A surface that mixes basic side chains with a small nonpolar patch poses two problems at once: a partner must compensate the charges it takes out of water, and it must fit the hydrophobic groups beside them. Arsenate reductase (glutaredoxin) from Pseudomonadota presented such a site to a 91-residue minibinder.

Target sequence: MITYTLYHNPRCSKSRQTLSLLEQHGITPNIVLYLKTPPSPAILASCLTALGLSPRALLRTQEEAYTTLNLASEQCTDAQLLQAMSDNPALIERPIVMKQTADSCQAILGRPPENVLQLLSQ

Starting binder: QLVRMSRRQQEAIKALYEEMMADRQEPPDEDDEGLTANDGYMIVRVYFEEFMRKMRAKGGRMNEKERRFARYARRFEALQRDVERDERRRQ

Backbone model:
């Protein structure tokens, strides 16, 4: 069984374009509106592992919380950054698409949205 | 995916979107510039589908917040039927 999960912000154009590409290919993903239902630090860690990214690569540094919480500090641990993103979900870069199969988990960041097509060719 | 809408339908979806976002008391996320009527339709559709899924899974009576959103959901559903009817006529 193959499932797709989209961490979605409907007001983000790249998030909408990524959803559109999935739908054009006959895929109806499980949509998580992460601004209202923030992923836990554990879920974020799983996403980052599948993405091959560090927590800092997922941070939206233009957000007020980034400055307010002093997240630029080199003393912030990965765990602190994941917690900050979970507590302040606007910090999370979007969209994230997770593809789960029986034996693997893959992810892409839909920036550009066409990255999602990498999940469909495998 | 472009949803073809008449001018009247475009005005309806923009009004619905604006009312929905104002009622939620959420400022727009300004990382995007200039929302089209099609953008508004796609945004409202996702919130509508989430609402319908939650109501179906919950069962039982709606609380006050859910009843308020149900009014937006009914307006979107009616608009969606109009758009689909027009699409069938073009085919």

All structures and changes in binding described here came from computational prediction, not from laboratory measurement.

Initially, the binder's second helix lay across target P10, I31 and L33, while the acidic loop preceding it approached target R11 and R94. Each design was made from, and compared with, the best so far, called the reference. Residues belong to the binder unless assigned to the target.

The first design was R24M/K54E/D82S. R24, in helix 1, had sat near the like charge of target K36, while K54 in helix 2 and D82 in helix 3 had no stable contacts. Predicted affinity was higher, and this became the reference. E54 formed a salt bridge with target K36, M24 and S82 had no partners, and D31 settled against target C12. Replacing repulsion with attraction around the lysine plausibly helped, although no mutation was tested alone.

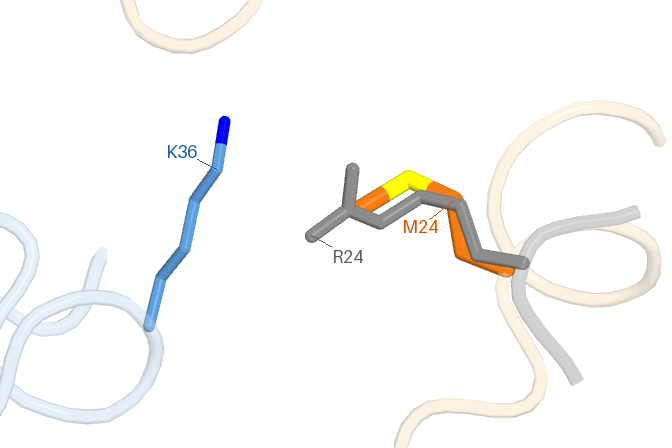
R24M near target K36, with the old side chain gray, the new one orange and the target's residues blue. In every panel, a dashed line is a polar contact in that particular model; a bond that most other predictions lack is treated as absent in the text.

In P28D/R45N, loop residue P28 had grazed target R11, and R45 in helix 2 had paired with target E23. The design scored far below the reference. D28 engaged target N9 and R94, but N45 made no contact, and hydrogen bonds from Q1, P27 and D29 disappeared. The new interactions apparently could not repay a broken salt bridge and a disturbed loop.

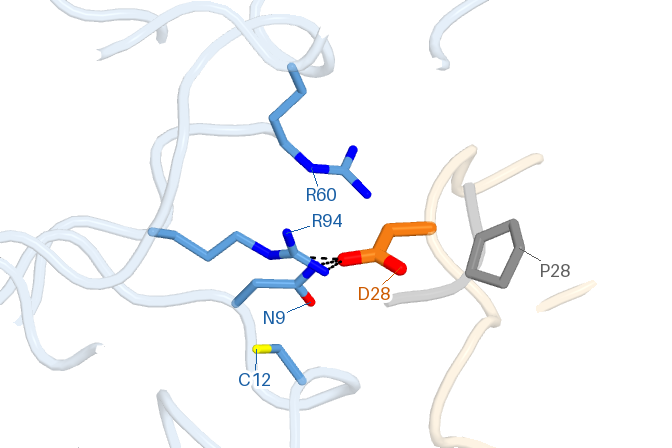
P28D with target N9, C12, R60 and R94, the old binder superimposed on the new pose.

Y17F/M55I altered a helix 1 tyrosine that brushed target R11 and a helix 2 methionine with no partner. Predicted affinity was essentially unchanged, and the reference stood. F17 still brushed the arginine, suggesting that the hydroxyl mattered little, and E50 gained contact with target I31.

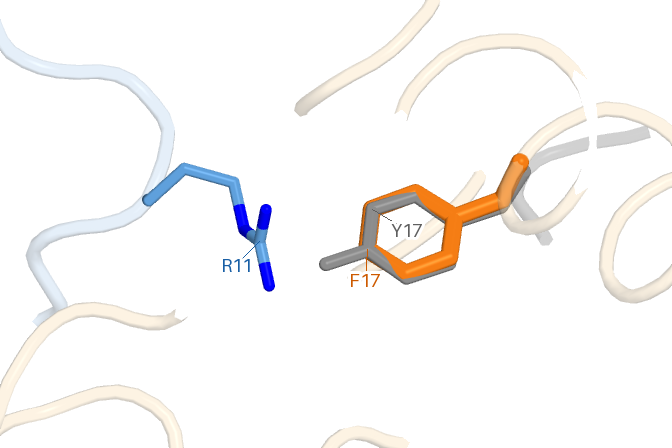
Y17F beside target R11.

Q1F/D31K/D32Y/D39R replaced Q1, which had a backbone hydrogen bond with target S20, and three aspartates paired respectively with target R94, R11 and R16. By the model, this design was far less likely to bind. No reliable pose emerged, so new contacts could not be assigned. Removing three carboxylates and adding two cations probably set the binder at odds with the basic surface.

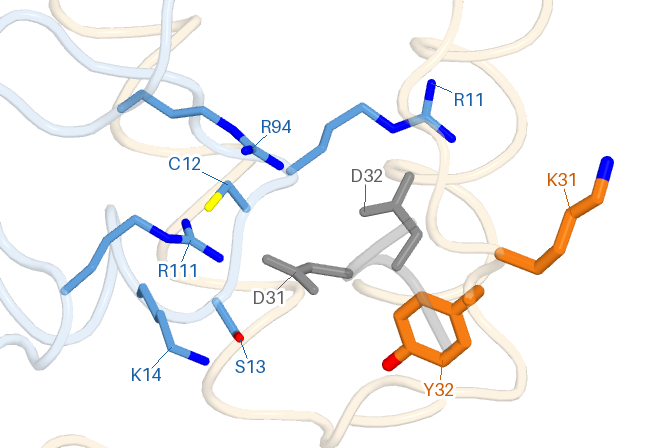
D31K/D32Y superimposed on the earlier pose, with target R11, C12, S13, K14, R94 and R111.

V46I/E54D changed two helix 2 side chains by one carbon each. V46 had rested against target H8 and I31, and E54 had paired with target K36. The mutations were predicted to impair binding severely. I46 lay against target L33 instead, while D54 kept the salt bridge and E50 joined it. Since the charge pairing survived, a poor fit of the larger isoleucine seemed the likelier cause.

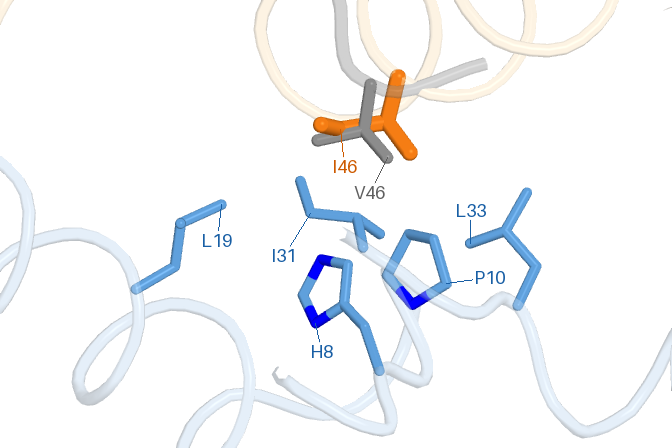
V46I among target H8, P10, L19, I31 and L33.

M21Y/P27A/P28A/E30W involved three residues bordering target R11, together with E30, which bridged target R60 and R94 near the like charge of target E63. Predicted affinity was lower. The first three positions kept their contacts, but W30 found none, and E26 and D29 lost hydrogen bonds. The missing carboxylate, or greater loop flexibility without the prolines, could have accounted for the decline.

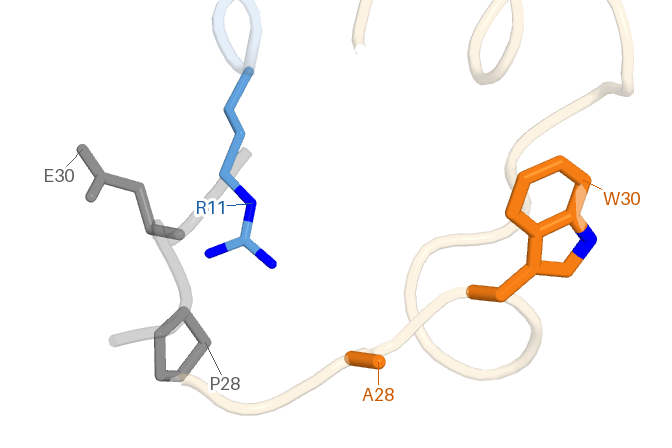
E30W/P28A with target R11, the old binder superimposed on the new pose.

In D29E/D31N/D32L, D29 had contacted target N9, R11, C12 and R94, while D31 and D32 had paired with target R94 and R11, respectively. The design scored below the reference. E29 preserved most of its position's contacts, but N31 and L32 disengaged and E30 lost target R94. E26 gained a salt bridge to target R11, which seemingly did not offset the removal of two loop charges.

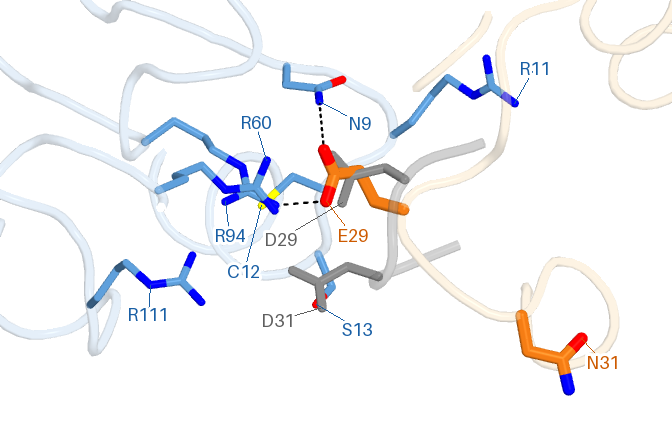
D29E/D31N with target N9, R11, C12, S13, R60, R94 and R111.

P27D/D39W/E54Y replaced a proline whose backbone bonded to target R11 and two acids paired with target R16 and K36. Predicted affinity was much lower. D27 lost the hydrogen bond, Y54 had no partner, and W39 lay against target R16 and Q17. An indole can cover an arginine but cannot balance its charge, which may have compounded the loosening of the loop.

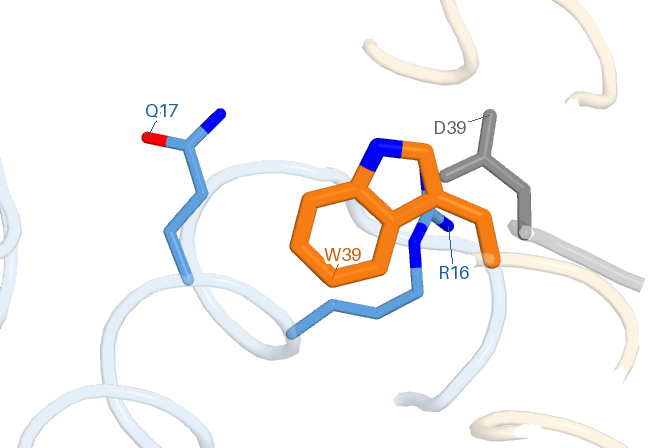
D39W against target R16 and Q17.

R4N/G34N changed two loop residues that had no persistent target contact. By the model, the design was about as likely to bind as the reference, which was retained. Neither asparagine engaged the target, consistent with both positions lying outside the interface.

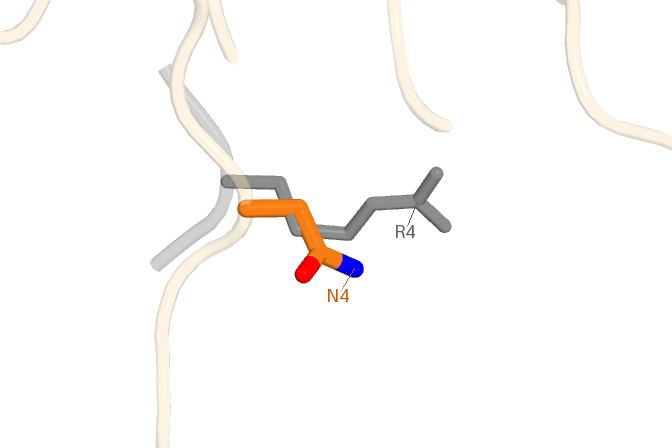
R4N, with no target residue near enough to be shown.

P28D/R45N/F48Y/N63S revisited the proline near target R11 and the arginine paired with target E23, adding two positions without contacts. It scored far below the reference, and the model could not place the binder with confidence. The result echoed P28D/R45N alone, again without separating those two mutations.

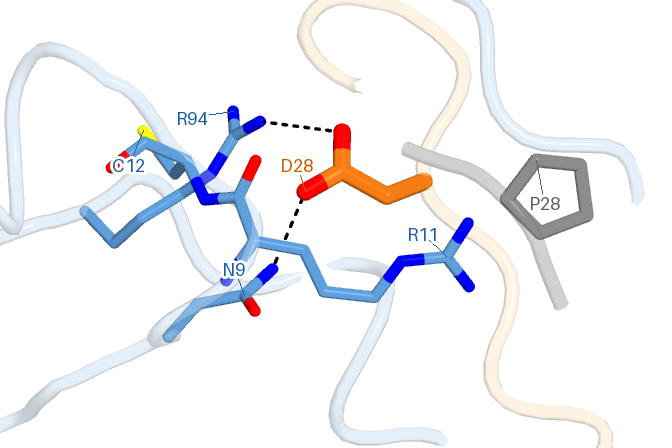
P28D with target N9, R11, C12 and R94.

In E11A/Y17F/E50Q/E54F, E11 in helix 1 had no partner, Y17 had skimmed target R11, E50 had leaned on target L33, and E54 had paired with target K36. The combination was predicted to improve binding and became the reference. Q50 contacted both target I31 and L33, F17 remained marginal, and A11 and F54 made no stable contact. The salt bridge from position 54 was thus dispensable in this setting. A neutral amide may have been cheaper than a carboxylate to desolvate beside the nonpolar patch.

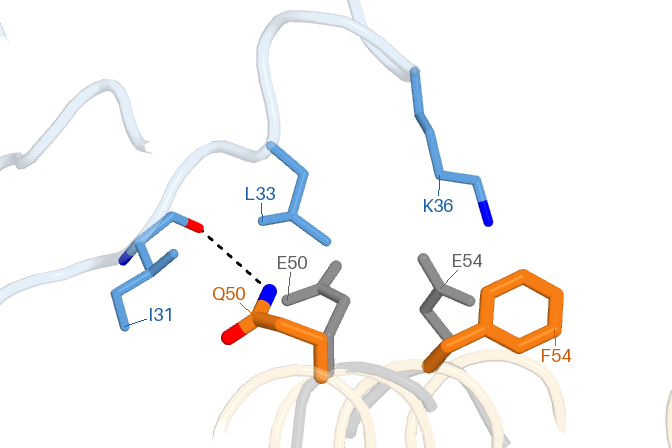
E50Q/E54F with target I31, L33 and K36.

Q1R/A11E/Q50E restored two glutamates and changed the first residue. Q1 had a backbone bond with target S20, A11 had no contact, and Q50 had covered target I31 and L33. By the model, the design was less likely to bind. The contacts were unchanged and offered no explanation, although a cost for charge at position 50 would fit.

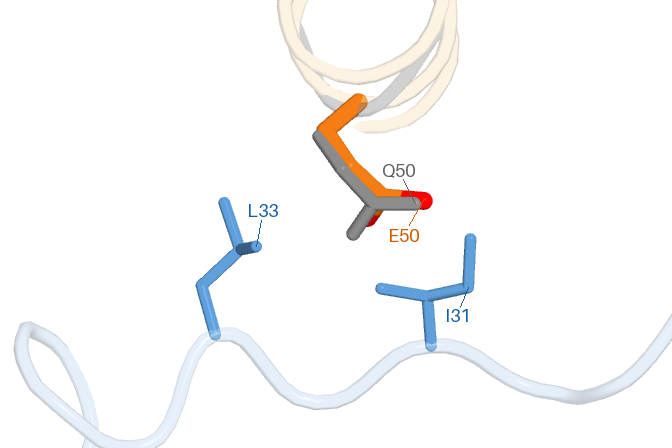
Q50E beside target I31 and L33.

F48L/R53K altered two helix 2 residues, neither in lasting contact with the target. The design scored above the reference and replaced it. K53 just reached target N30, L48 had no partner, and V46 lost contact with target H8. These small differences did not explain the gain.

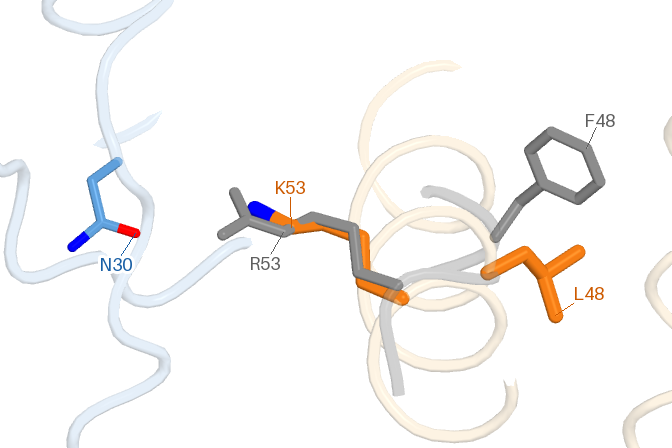
R53K/F48L with target N30.

D23A/L48F/Q50E/K53R changed two residues without contacts, along with Q50 on target I31 and L33 and K53 near target N30. It was predicted to impair binding. E50 kept both nonpolar neighbors, R53 had no partner, and V46 regained target H8. Reversal of the preceding gain and renewed charge at position 50 could each have contributed.

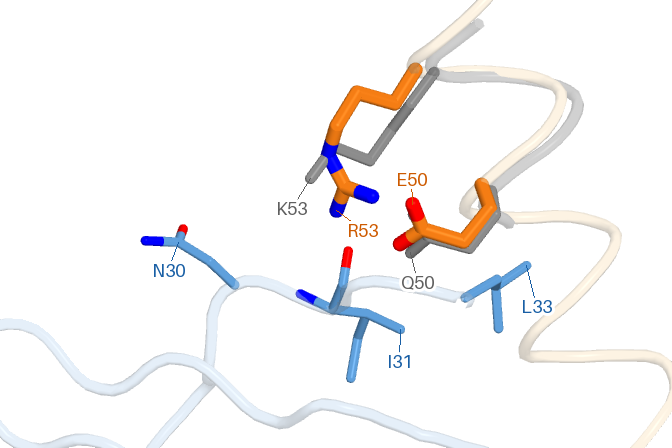
Q50E/K53R with target N30, I31 and L33.

In A12E/L48K/Q50D/K53R, A12 and L48 had no target partners, while Q50 and K53 had the same contacts as before. Predicted affinity was far lower. D50 kept target L33 and paired with target K36 but gave up target I31, which R53 only grazed. E26 lost its bridge to that lysine, and P27 and I43 lost contacts with target R11. The short carboxylate may have covered the patch poorly while drawing the lysine away from the loop.

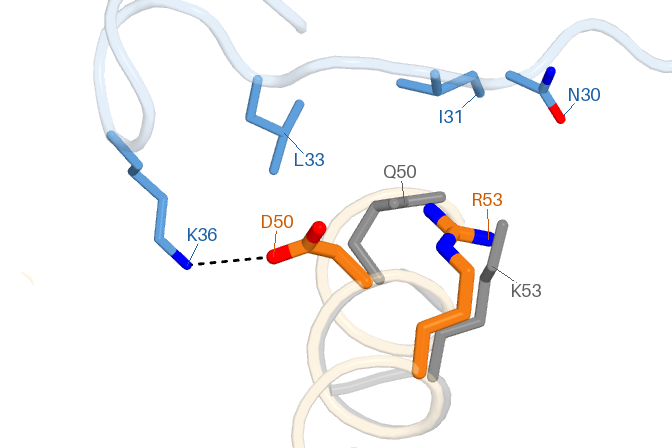
Q50D/K53R with target N30, I31, L33 and K36.

E26A/D32E/D39E removed the acid paired with target K36 and lengthened those paired with target R11 and R16. The design scored far below the reference. Both lengthened acids kept their salt bridges and A26 kept its backbone bond, but the binder shifted. Helix 1 gained contacts with target P10 and R11 as I43 lost them, and P27 lost its hydrogen bond. Charge alone was apparently insufficient: side-chain reach, the missing E26 bridge, or both seemed to matter.

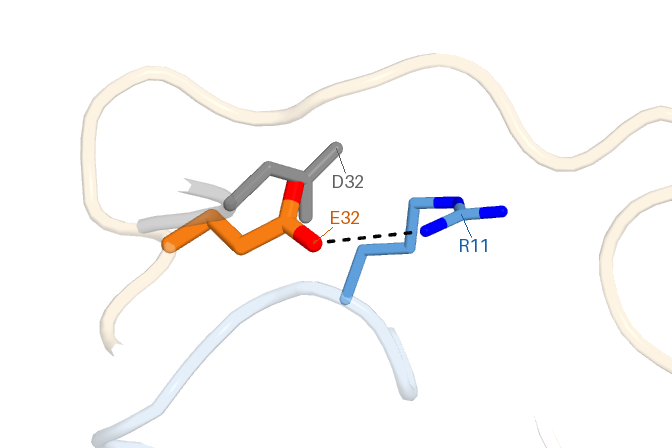
D32E beside target R11.

The best design overall was the reference established by F48L/R53K. It carried E11A/Y17F/R24M/F48L/E50Q/R53K/K54F/D82S relative to the start, with much higher predicted affinity and a confidently modelled interface.

Final binder: QLVRMSRRQQAAIKALFEEMMADMQEPPDEDDEGLTANDGYMIVRVYLEQFMKFMRAKGGRMNEKERRFARYARRFEALQRSVERDERRRQ

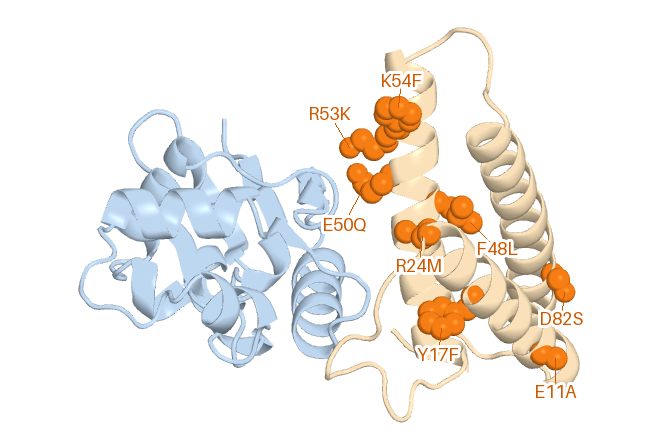
The final complex, with the target pale blue, the binder pale orange and side chains that differ from the start as orange spheres.

Against this target, the predictions favored an acidic loop joined to a closely fitted helix. In the loop, E26, D29, E30 and D32 met target K36, R94, R60 and R11, D31 rested on target C12, and backbone bonds from positions 26 and 27 held target R11, with M21 alongside. In helix 2, D39 and R45 supplied opposite charges for target R16 and E23, while I43, V46, Y47 and a neutral Q50 covered target P10, I31 and L33.

The predictions disfavored designs that stripped or reversed the loop's negative charge, replaced its prolines, gave up D39 or R45, enlarged V46, or put an acid at position 50, and possibly those with a cation near target K36. Because mutations came in groups, these individual preferences remained inferences, but even conservative changes in side-chain length accompanied large predicted losses.